# Nanobody edits against a Planctomycetota response regulatory domain

An aspartate in a loop, next to a run of hydrophobic side chains, was the most distinctive residue of this site on a response regulatory domain-containing protein from Planctomycetota. The binder was a nanobody (VHH). Every structure and binding effect below came from computation, and none was measured.

Target sequence: MPSARILIVEDERQIVDTLRDLFEQNGYETEVALNKQVAVTILQERKMDLAIISTMVQEIPGVEILHEVRKIIPNIPIIVMSNQKSKRLELSFLKAGANIFVVKPLESIFILRTIENLLKACLTPSVTKKTRAYSKNKK

Starting nanobody: EVQLVESGGGLVQPGRSLTLSCAASGFTISRYALGWYRQAPGKQRELVAAQYSRLTYYADSVKGRFTISRDNAKNSIYLQMNSLRPEDTALYYCAAGNMSTNDLTWGQGTQVTVSS

This is the structural model for those sequences.
């Protein structure tokens, strides 16, 4: 059975090596893109199941990379990694289409749990009445 | 109109297997996160299995025993349940979530009862 494949878009070597080792030790395959053009090329050539994108990669804002990823695979789960703890930055990336925003440094258990939480969050009914997905009108 | 309809529930002896099916209509499952919930009497609803593409999640209580799968051609979602235990007795719901919009759809459920 083929392993899930994670695209890592990050230009800091130490972070790339840490994430690659973590994911591969946990049964994932990885592809690494040090810039936007490589990320686009990988997405056109290989099926990716999840993308992890830094907020800045070789002076290119991660939001530009996120937009390109969404053009190619509209429903791919996207985790954005930031050097800054900033609510404004977090909200801007979530509004742009990121599913989760995390702040570096990344602890191993946290990033693996974040992948599980993506699936759980998408499939968890809201506790509020307005957000229950199964409505009478949809039957 | 978006619908999910579960089937395949029933009464089964401990240690046996059962396959649940979920037929989707009004949308194509291929681009959705897919899942199975269960709710036992007096308990809260629990996500037991989920899948998006090749990413999977299983609750610790079912790891190694349950397998989620799909058939895109039949637009259907499955839960293979092996080595069933009495504590697996619950109403089982399938669910589909859109990762981009966070829209969520689920069905009315199918009962699984595991007893000697």

Numbering runs sequentially along each chain, with no antibody scheme applied. In the starting model, CDR2 met that aspartate, target Asp49, all three CDRs reached target Asn75, and framework side chains lay against target Leu123. Each design was made from the best one so far, the incumbent, and compared with it.

## 1. Positions 34, 52 and 96

This design had lysine in place of Leu34, asparagine in place of Tyr52 and tyrosine in place of Ala96. Leu34 and Ala96 had only grazed target Leu123, while Tyr52 had rested on target Asn75, Ile76 and Pro77 and hydrogen-bonded to the Asn75 backbone.

The combination was predicted to impair binding severely, and no reliable pose emerged. Losing the aromatic ring or putting a charge at the usually inward-facing position 34 could have been responsible, but neither was isolated.

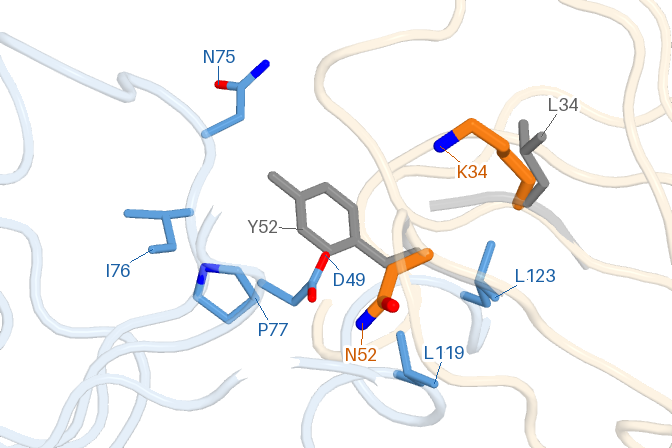
Asparagine in place of Tyr52 and lysine in place of Leu34, overlaid on the incumbent's pose, with old side chains gray, new ones orange and target residues, including Asn75, Pro77 and Leu123, blue. In every panel, a dashed line is a polar contact in that particular model; the text goes by what most predictions agree on, which may be fewer bonds.

## 2. Positions 50, 54 and 97

Serine went in place of Ala50, valine in place of Arg54 and leucine in place of Gly97. Ala50 had touched target Leu119, and Gly97 had skimmed target Cys122 and Leu123. Arg54 had lain along target Pro2 to Ala4, forming a salt bridge with Asp49 and a hydrogen bond to the Lys47 backbone.

These edits were predicted to be very harmful, leaving the nanobody's placement uncertain. Valine cannot form that salt bridge, a plausible cause, though the other edits may have contributed.

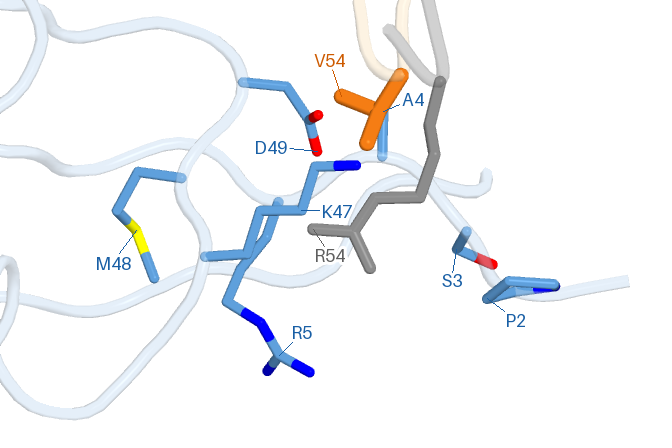
Valine in place of Arg54, overlaid on the incumbent's pose near target Pro2, Ala4, Lys47 and Asp49.

## 3. Positions 31, 51 and 104

The edits were methionine in place of Arg31, phenylalanine in place of Gln51 and tyrosine in place of Leu104. The Arg31 backbone had hydrogen-bonded to target Asn75, Gln51 had brushed target Leu119, and Leu104 had leaned on target Leu123 and Pro125.

Together they were predicted to impair binding greatly. Two new rings may have crowded their surroundings, but there was no dependable pose to check this against.

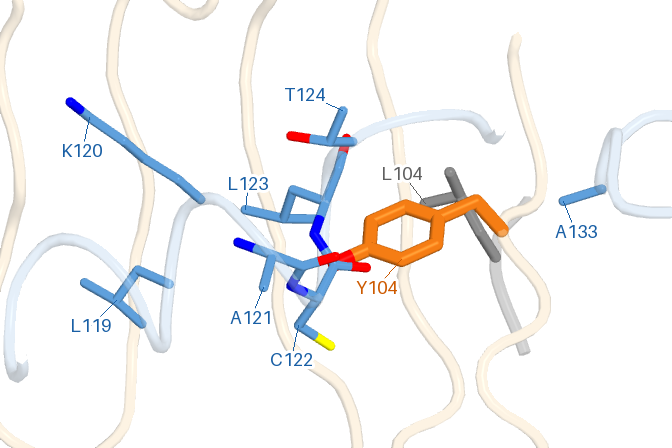
Tyrosine in place of Leu104, overlaid on the incumbent's pose near target Cys122, Leu123 and Thr124.

## 4. Position 34

The only edit was methionine in place of Leu34, a CDR1 residue in marginal contact with target Leu123.

It was predicted to improve binding, and this design became the incumbent. Met34 made no lasting target contact, but the pose shifted. Binder Tyr52 gained packing against target Leu119 and lost its hydrogen bond to Asn75, while binder Tyr37 lost packing against target Leu123 and its bond to Thr124. The benefit was probably indirect, perhaps from a flexible side chain settling the core beneath the loops.

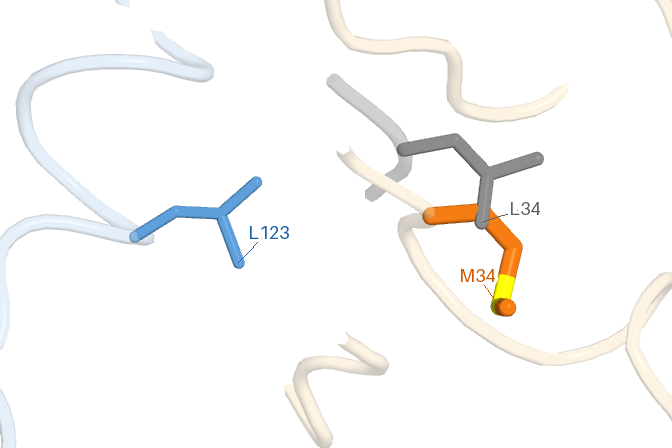
Methionine in place of Leu34, with target Leu123.

## 5. Positions 32, 33 and 104

This design carried threonine in place of Tyr32, tyrosine in place of Ala33 and methionine in place of Leu104. Tyr32 had grazed target Asn75, Ala33 had sat against target Leu123, and Leu104 had covered target Leu123 and Pro125.

The set was predicted to be highly harmful and gave no trustworthy pose. A tyrosine may not have fitted where alanine met the target, although that edit was never tried alone.

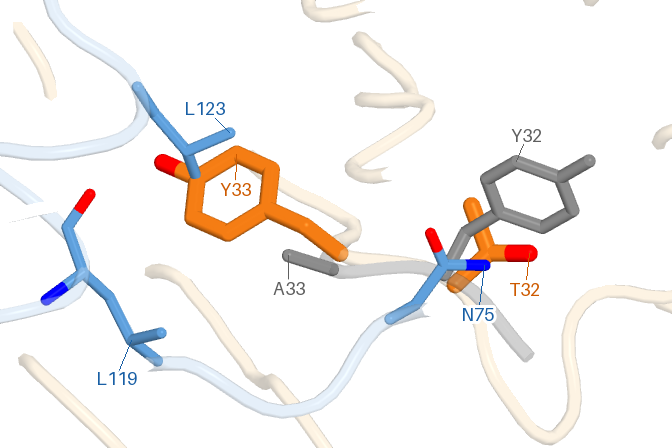
Tyrosine in place of Ala33 and threonine in place of Tyr32, overlaid on the incumbent's pose near target Asn75, Leu119 and Leu123.

## 6. Position 104

Arginine went in place of Leu104, the CDR3 residue lying against target Leu123 and Pro125.

The edit was predicted to impair binding. Arg104 hydrogen-bonded to the backbone of target Ala121, Cys122 and Thr124, and the pose moved. Binder Tyr37 regained its earlier contacts, but binder Tyr52 left target Leu119 and binder Ser100 left target Arg70. In this background, the rearrangement apparently cost more than the new bonds returned.

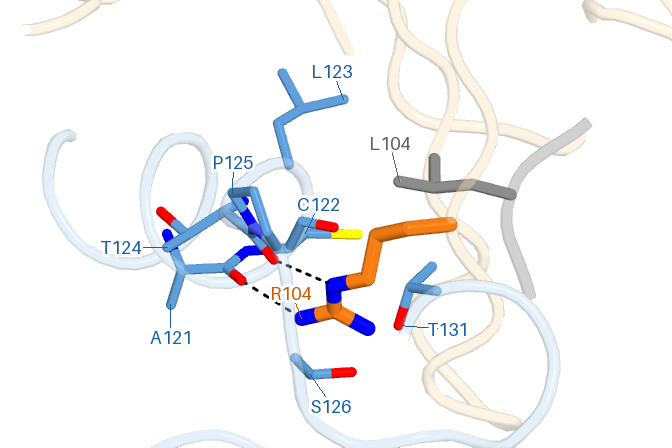
Arginine in place of Leu104, with target Ala121, Cys122, Leu123 and Thr124.

## 7. Position 31

Here asparagine stood in place of Arg31, whose backbone had hydrogen-bonded to target Asn75.

The swap was predicted to be harmless but brought no gain, so the incumbent stayed. Asn31 kept the bond, as would be expected of a main-chain contact.

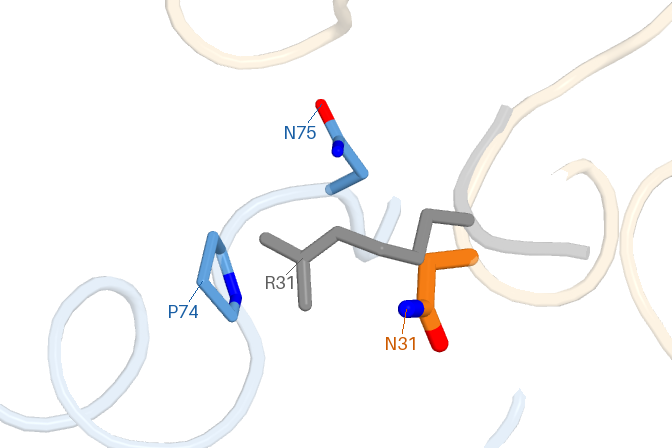
Asparagine in place of Arg31, with target Pro74 and Asn75.

## 8. Positions 56, 97 and 103

The edits were isoleucine in place of Thr56, phenylalanine in place of Gly97 and serine in place of Asp103. Thr56 had skimmed target Glu116 and Leu119, Gly97 had just reached target Leu123, and Asp103 had no stable partner on the target.

The trio was predicted to be helpful, and all three were carried forward. Phe97 packed against target Cys122 and Leu123, whereas Ile56 only brushed target Leu119 and Ser103 made no lasting contact. Binder Arg70 also came near the like-charged target Lys47. A ring covering the hydrophobic helix end offered one explanation, but no design separated the three edits.

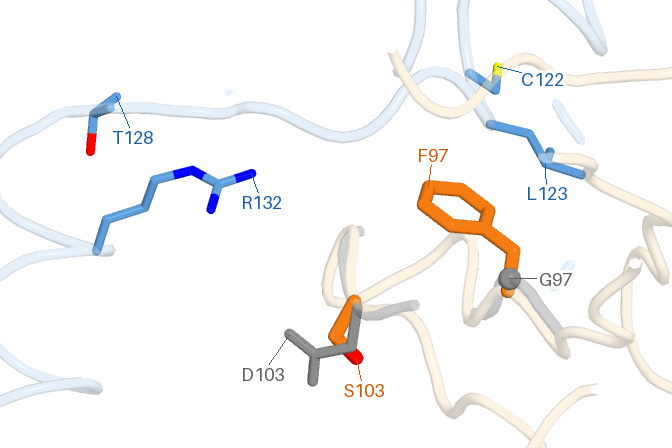
Phenylalanine in place of Gly97 and serine in place of Asp103, with target Cys122, Leu123, Thr128 and Arg132.

## 9. Position 55

Tyrosine went in place of Leu55, which had nestled against target Asp49 and Leu119.

This one edit was predicted to impair binding severely, and the complex could not be modelled with confidence. The space between the target's loop and helix probably suited a leucine but was too tight for a longer, rigid ring.

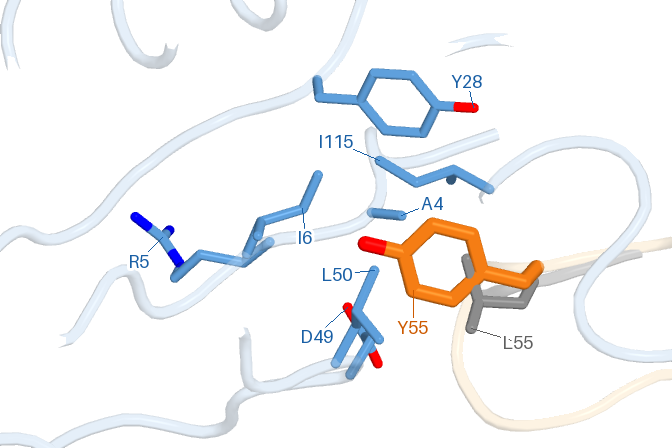
Tyrosine in place of Leu55, overlaid on the incumbent's pose near target Ala4, Asp49, Leu50 and Ile115.

## 10. Position 98

This design had phenylalanine in place of Asn98, which had lightly touched target Asn75.

It was predicted to be harmful. Phe98 found no steady partner, and in the shifted pose binder Phe97 came off target Cys122 and Leu123, while binder Met99 came off target Pro77. Binder Leu55, Met99 and Leu104 picked up other contacts, which seemingly did not make up for the disturbance to CDR3.

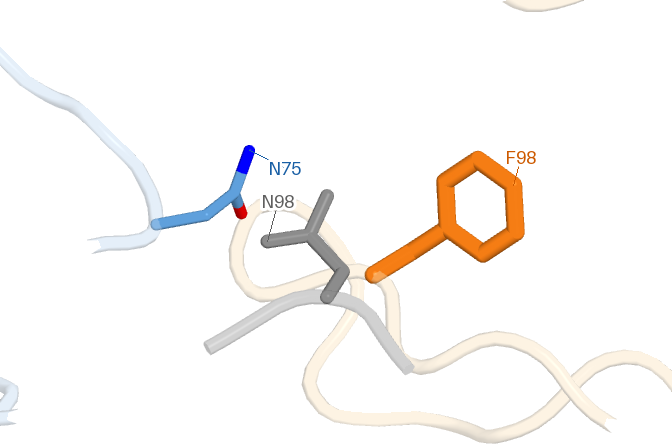
Phenylalanine in place of Asn98, with target Asn75.

## 11. Position 31

Isoleucine was put in place of Arg31, which had met target Asn75 through its main chain.

The edit was predicted to impair binding. The hydrogen bond survived, so the contacts did not explain the result. Since asparagine had been tolerated, this position may prefer a polar side chain to a hydrophobic, beta-branched one.

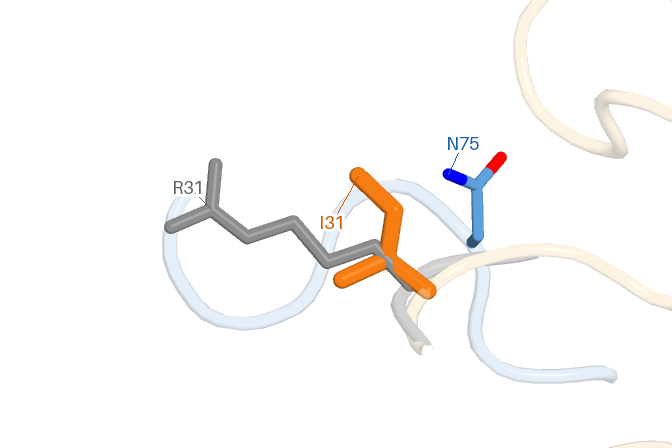
Isoleucine in place of Arg31, with target Asn75.

## 12. Positions 31, 57 and 104

This design combined asparagine in place of Arg31, phenylalanine in place of Tyr57 and phenylalanine in place of Leu104. The old residues had contacted target Asn75, Lys120 and Pro125, respectively.

The combination was predicted to be very harmful. The nanobody slid along the target: Phe104 reached target Pro125, Ser126 and Val127, Phe57 moved to target Leu123 and Thr124, and Asn31 lacked the bond to target Asn75. Binder Tyr37 and Leu47 lost their hold on target Leu123. The displaced pose was presumably a poorer fit.

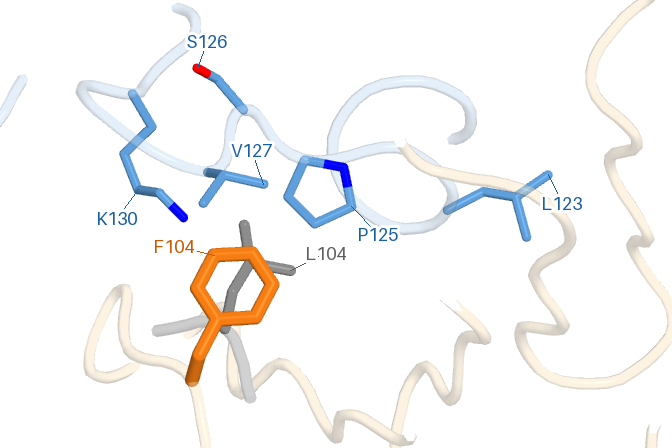
Phenylalanine in place of Leu104, with target Leu123, Pro125, Ser126 and Val127.

## 13. Position 34

Valine went in place of Met34, which in the incumbent had only grazed target Leu123.

It was predicted to impair binding greatly. Val34 grazed the same residue, and binder Tyr52 even gained a hydrogen bond to the target Ile76 backbone, so the contacts gave little clue. With methionine ahead of leucine and valine far behind methionine, the nanobody's core may favor a long, unbranched side chain here.

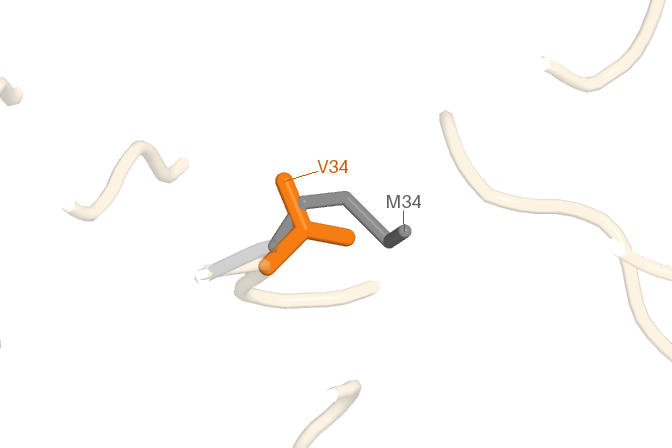
Valine in place of Met34, with no target residue near enough to be drawn.

## 14. Position 57

The sole edit was phenylalanine in place of Tyr57, which had rested on target Lys120.

It was predicted to be harmless, and the incumbent was retained. Phe57 kept the same packing, suggesting that the hydroxyl mattered little. Two edits from design 12 had now been tolerated separately, which pointed to Phe104, or the combination, as the trouble there.

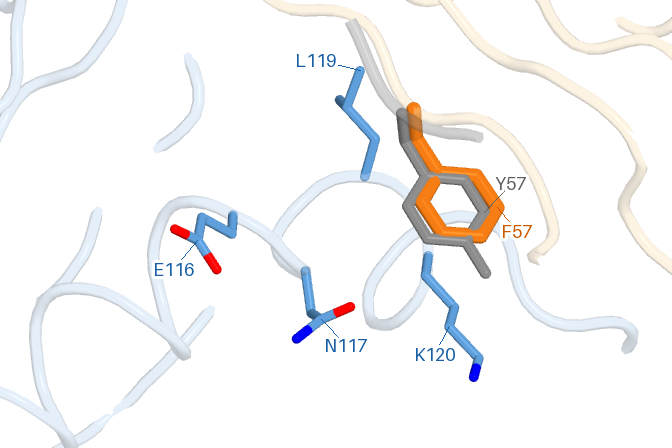
Phenylalanine in place of Tyr57, with target Glu116, Leu119 and Lys120.

## 15. Positions 33, 55 and 104

Leucine went in place of Ala33, glutamate in place of Leu55 and phenylalanine in place of Leu104. Ala33 had brushed target Leu119 and Leu123, Leu55 had lain against target Asp49 and Leu119, and Leu104 against target Pro125.

These edits were predicted to be severely harmful, and no convincing pose remained. Glutamate beside target Asp49 would invite repulsion, though added bulk at either other position could also have mattered.

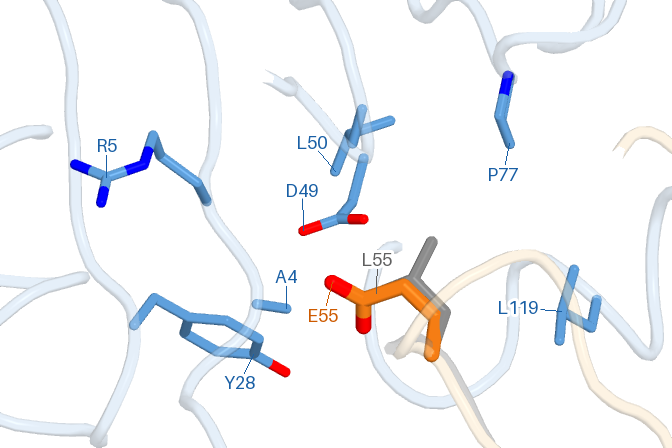
Glutamate in place of Leu55, overlaid on the incumbent's pose near target Asp49, Leu50, Pro77 and Leu119.

## 16. Position 104

This design had arginine in place of Leu104, which by now packed only against target Pro125.

The edit was predicted to improve binding and was kept. Arg104 hydrogen-bonded to the backbone of target Leu123 and Thr124, at a helix end, where free carbonyls typically suit a guanidinium group. Unlike in design 6, the pose held. The backgrounds differed only at binder positions 56, 97 and 103, so those edits, perhaps through Phe97 covering target Leu123, seem to have made the leucine dispensable.

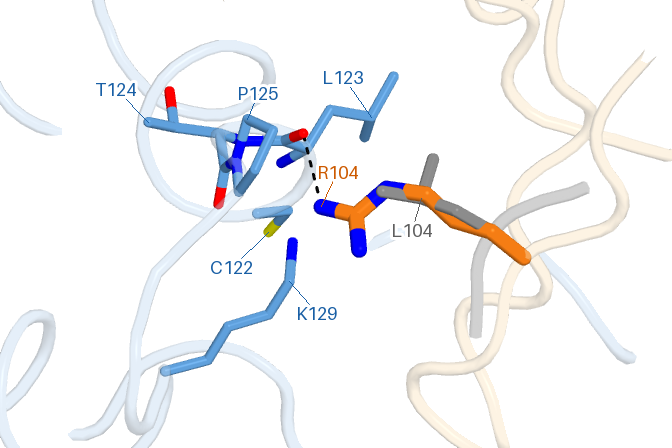
Arginine in place of Leu104, with target Leu123, Thr124 and Pro125.

## 17. Position 98

Aspartate went in place of Asn98, which had made glancing contact with target Asn75.

The edit was predicted to be neutral and was not adopted. Asp98 made the same faint contact. Set beside the phenylalanine result, this suggested that small size or polarity mattered more here than charge.

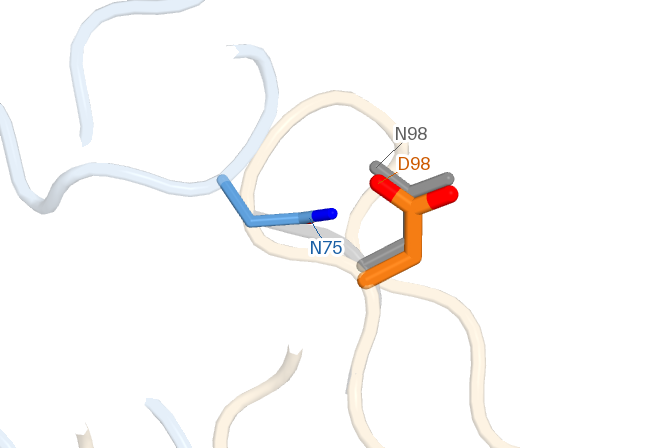
Aspartate in place of Asn98, with target Asn75.

## The overall picture

Design 16 was the best overall and was predicted to bind far better than the start, with a confidently modelled interface. It carried Met34, Ile56, Phe97, Ser103 and Arg104.

Final nanobody: EVQLVESGGGLVQPGRSLTLSCAASGFTISRYAMGWYRQAPGKQRELVAAQYSRLIYYADSVKGRFTISRDNAKNSIYLQMNSLRPEDTALYYCAAFNMSTNSRTWGQGTQVTVSS

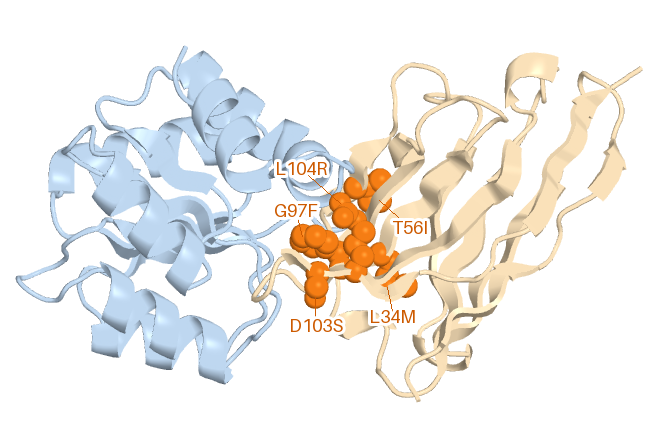
The whole final complex, with the target pale blue, the binder pale orange and side chains that differ from the start as orange spheres.

The predictions favored a binder that met target Asp49 with polar partners, Ser53 and Arg54, and kept an aliphatic Leu55 alongside. Binder Tyr52 and Met99 covered the target loop from Asn75 to Pro77. The hydrophobic face of target Leu119, Cys122 and Leu123 took the binder's small Ala33 and Ala50 and larger Tyr37, Leu47 and Phe97, while either aromatic ring tried at position 57 served against target Lys120. Many of these roles rested on modelled contacts without a single-edit test.

The predictions also favored methionine at binder position 34, polar residues at 31 and 98, and arginine at 104, the last only with Ile56, Phe97 and Ser103 present. They argued against valine at 34, tyrosine at 55, isoleucine at 31 and phenylalanine at 98. Less certainly, since the edits came in groups, they disfavored enlarging Ala33, removing Tyr52 or Arg54, and placing an acid at 55 or a ring at 104.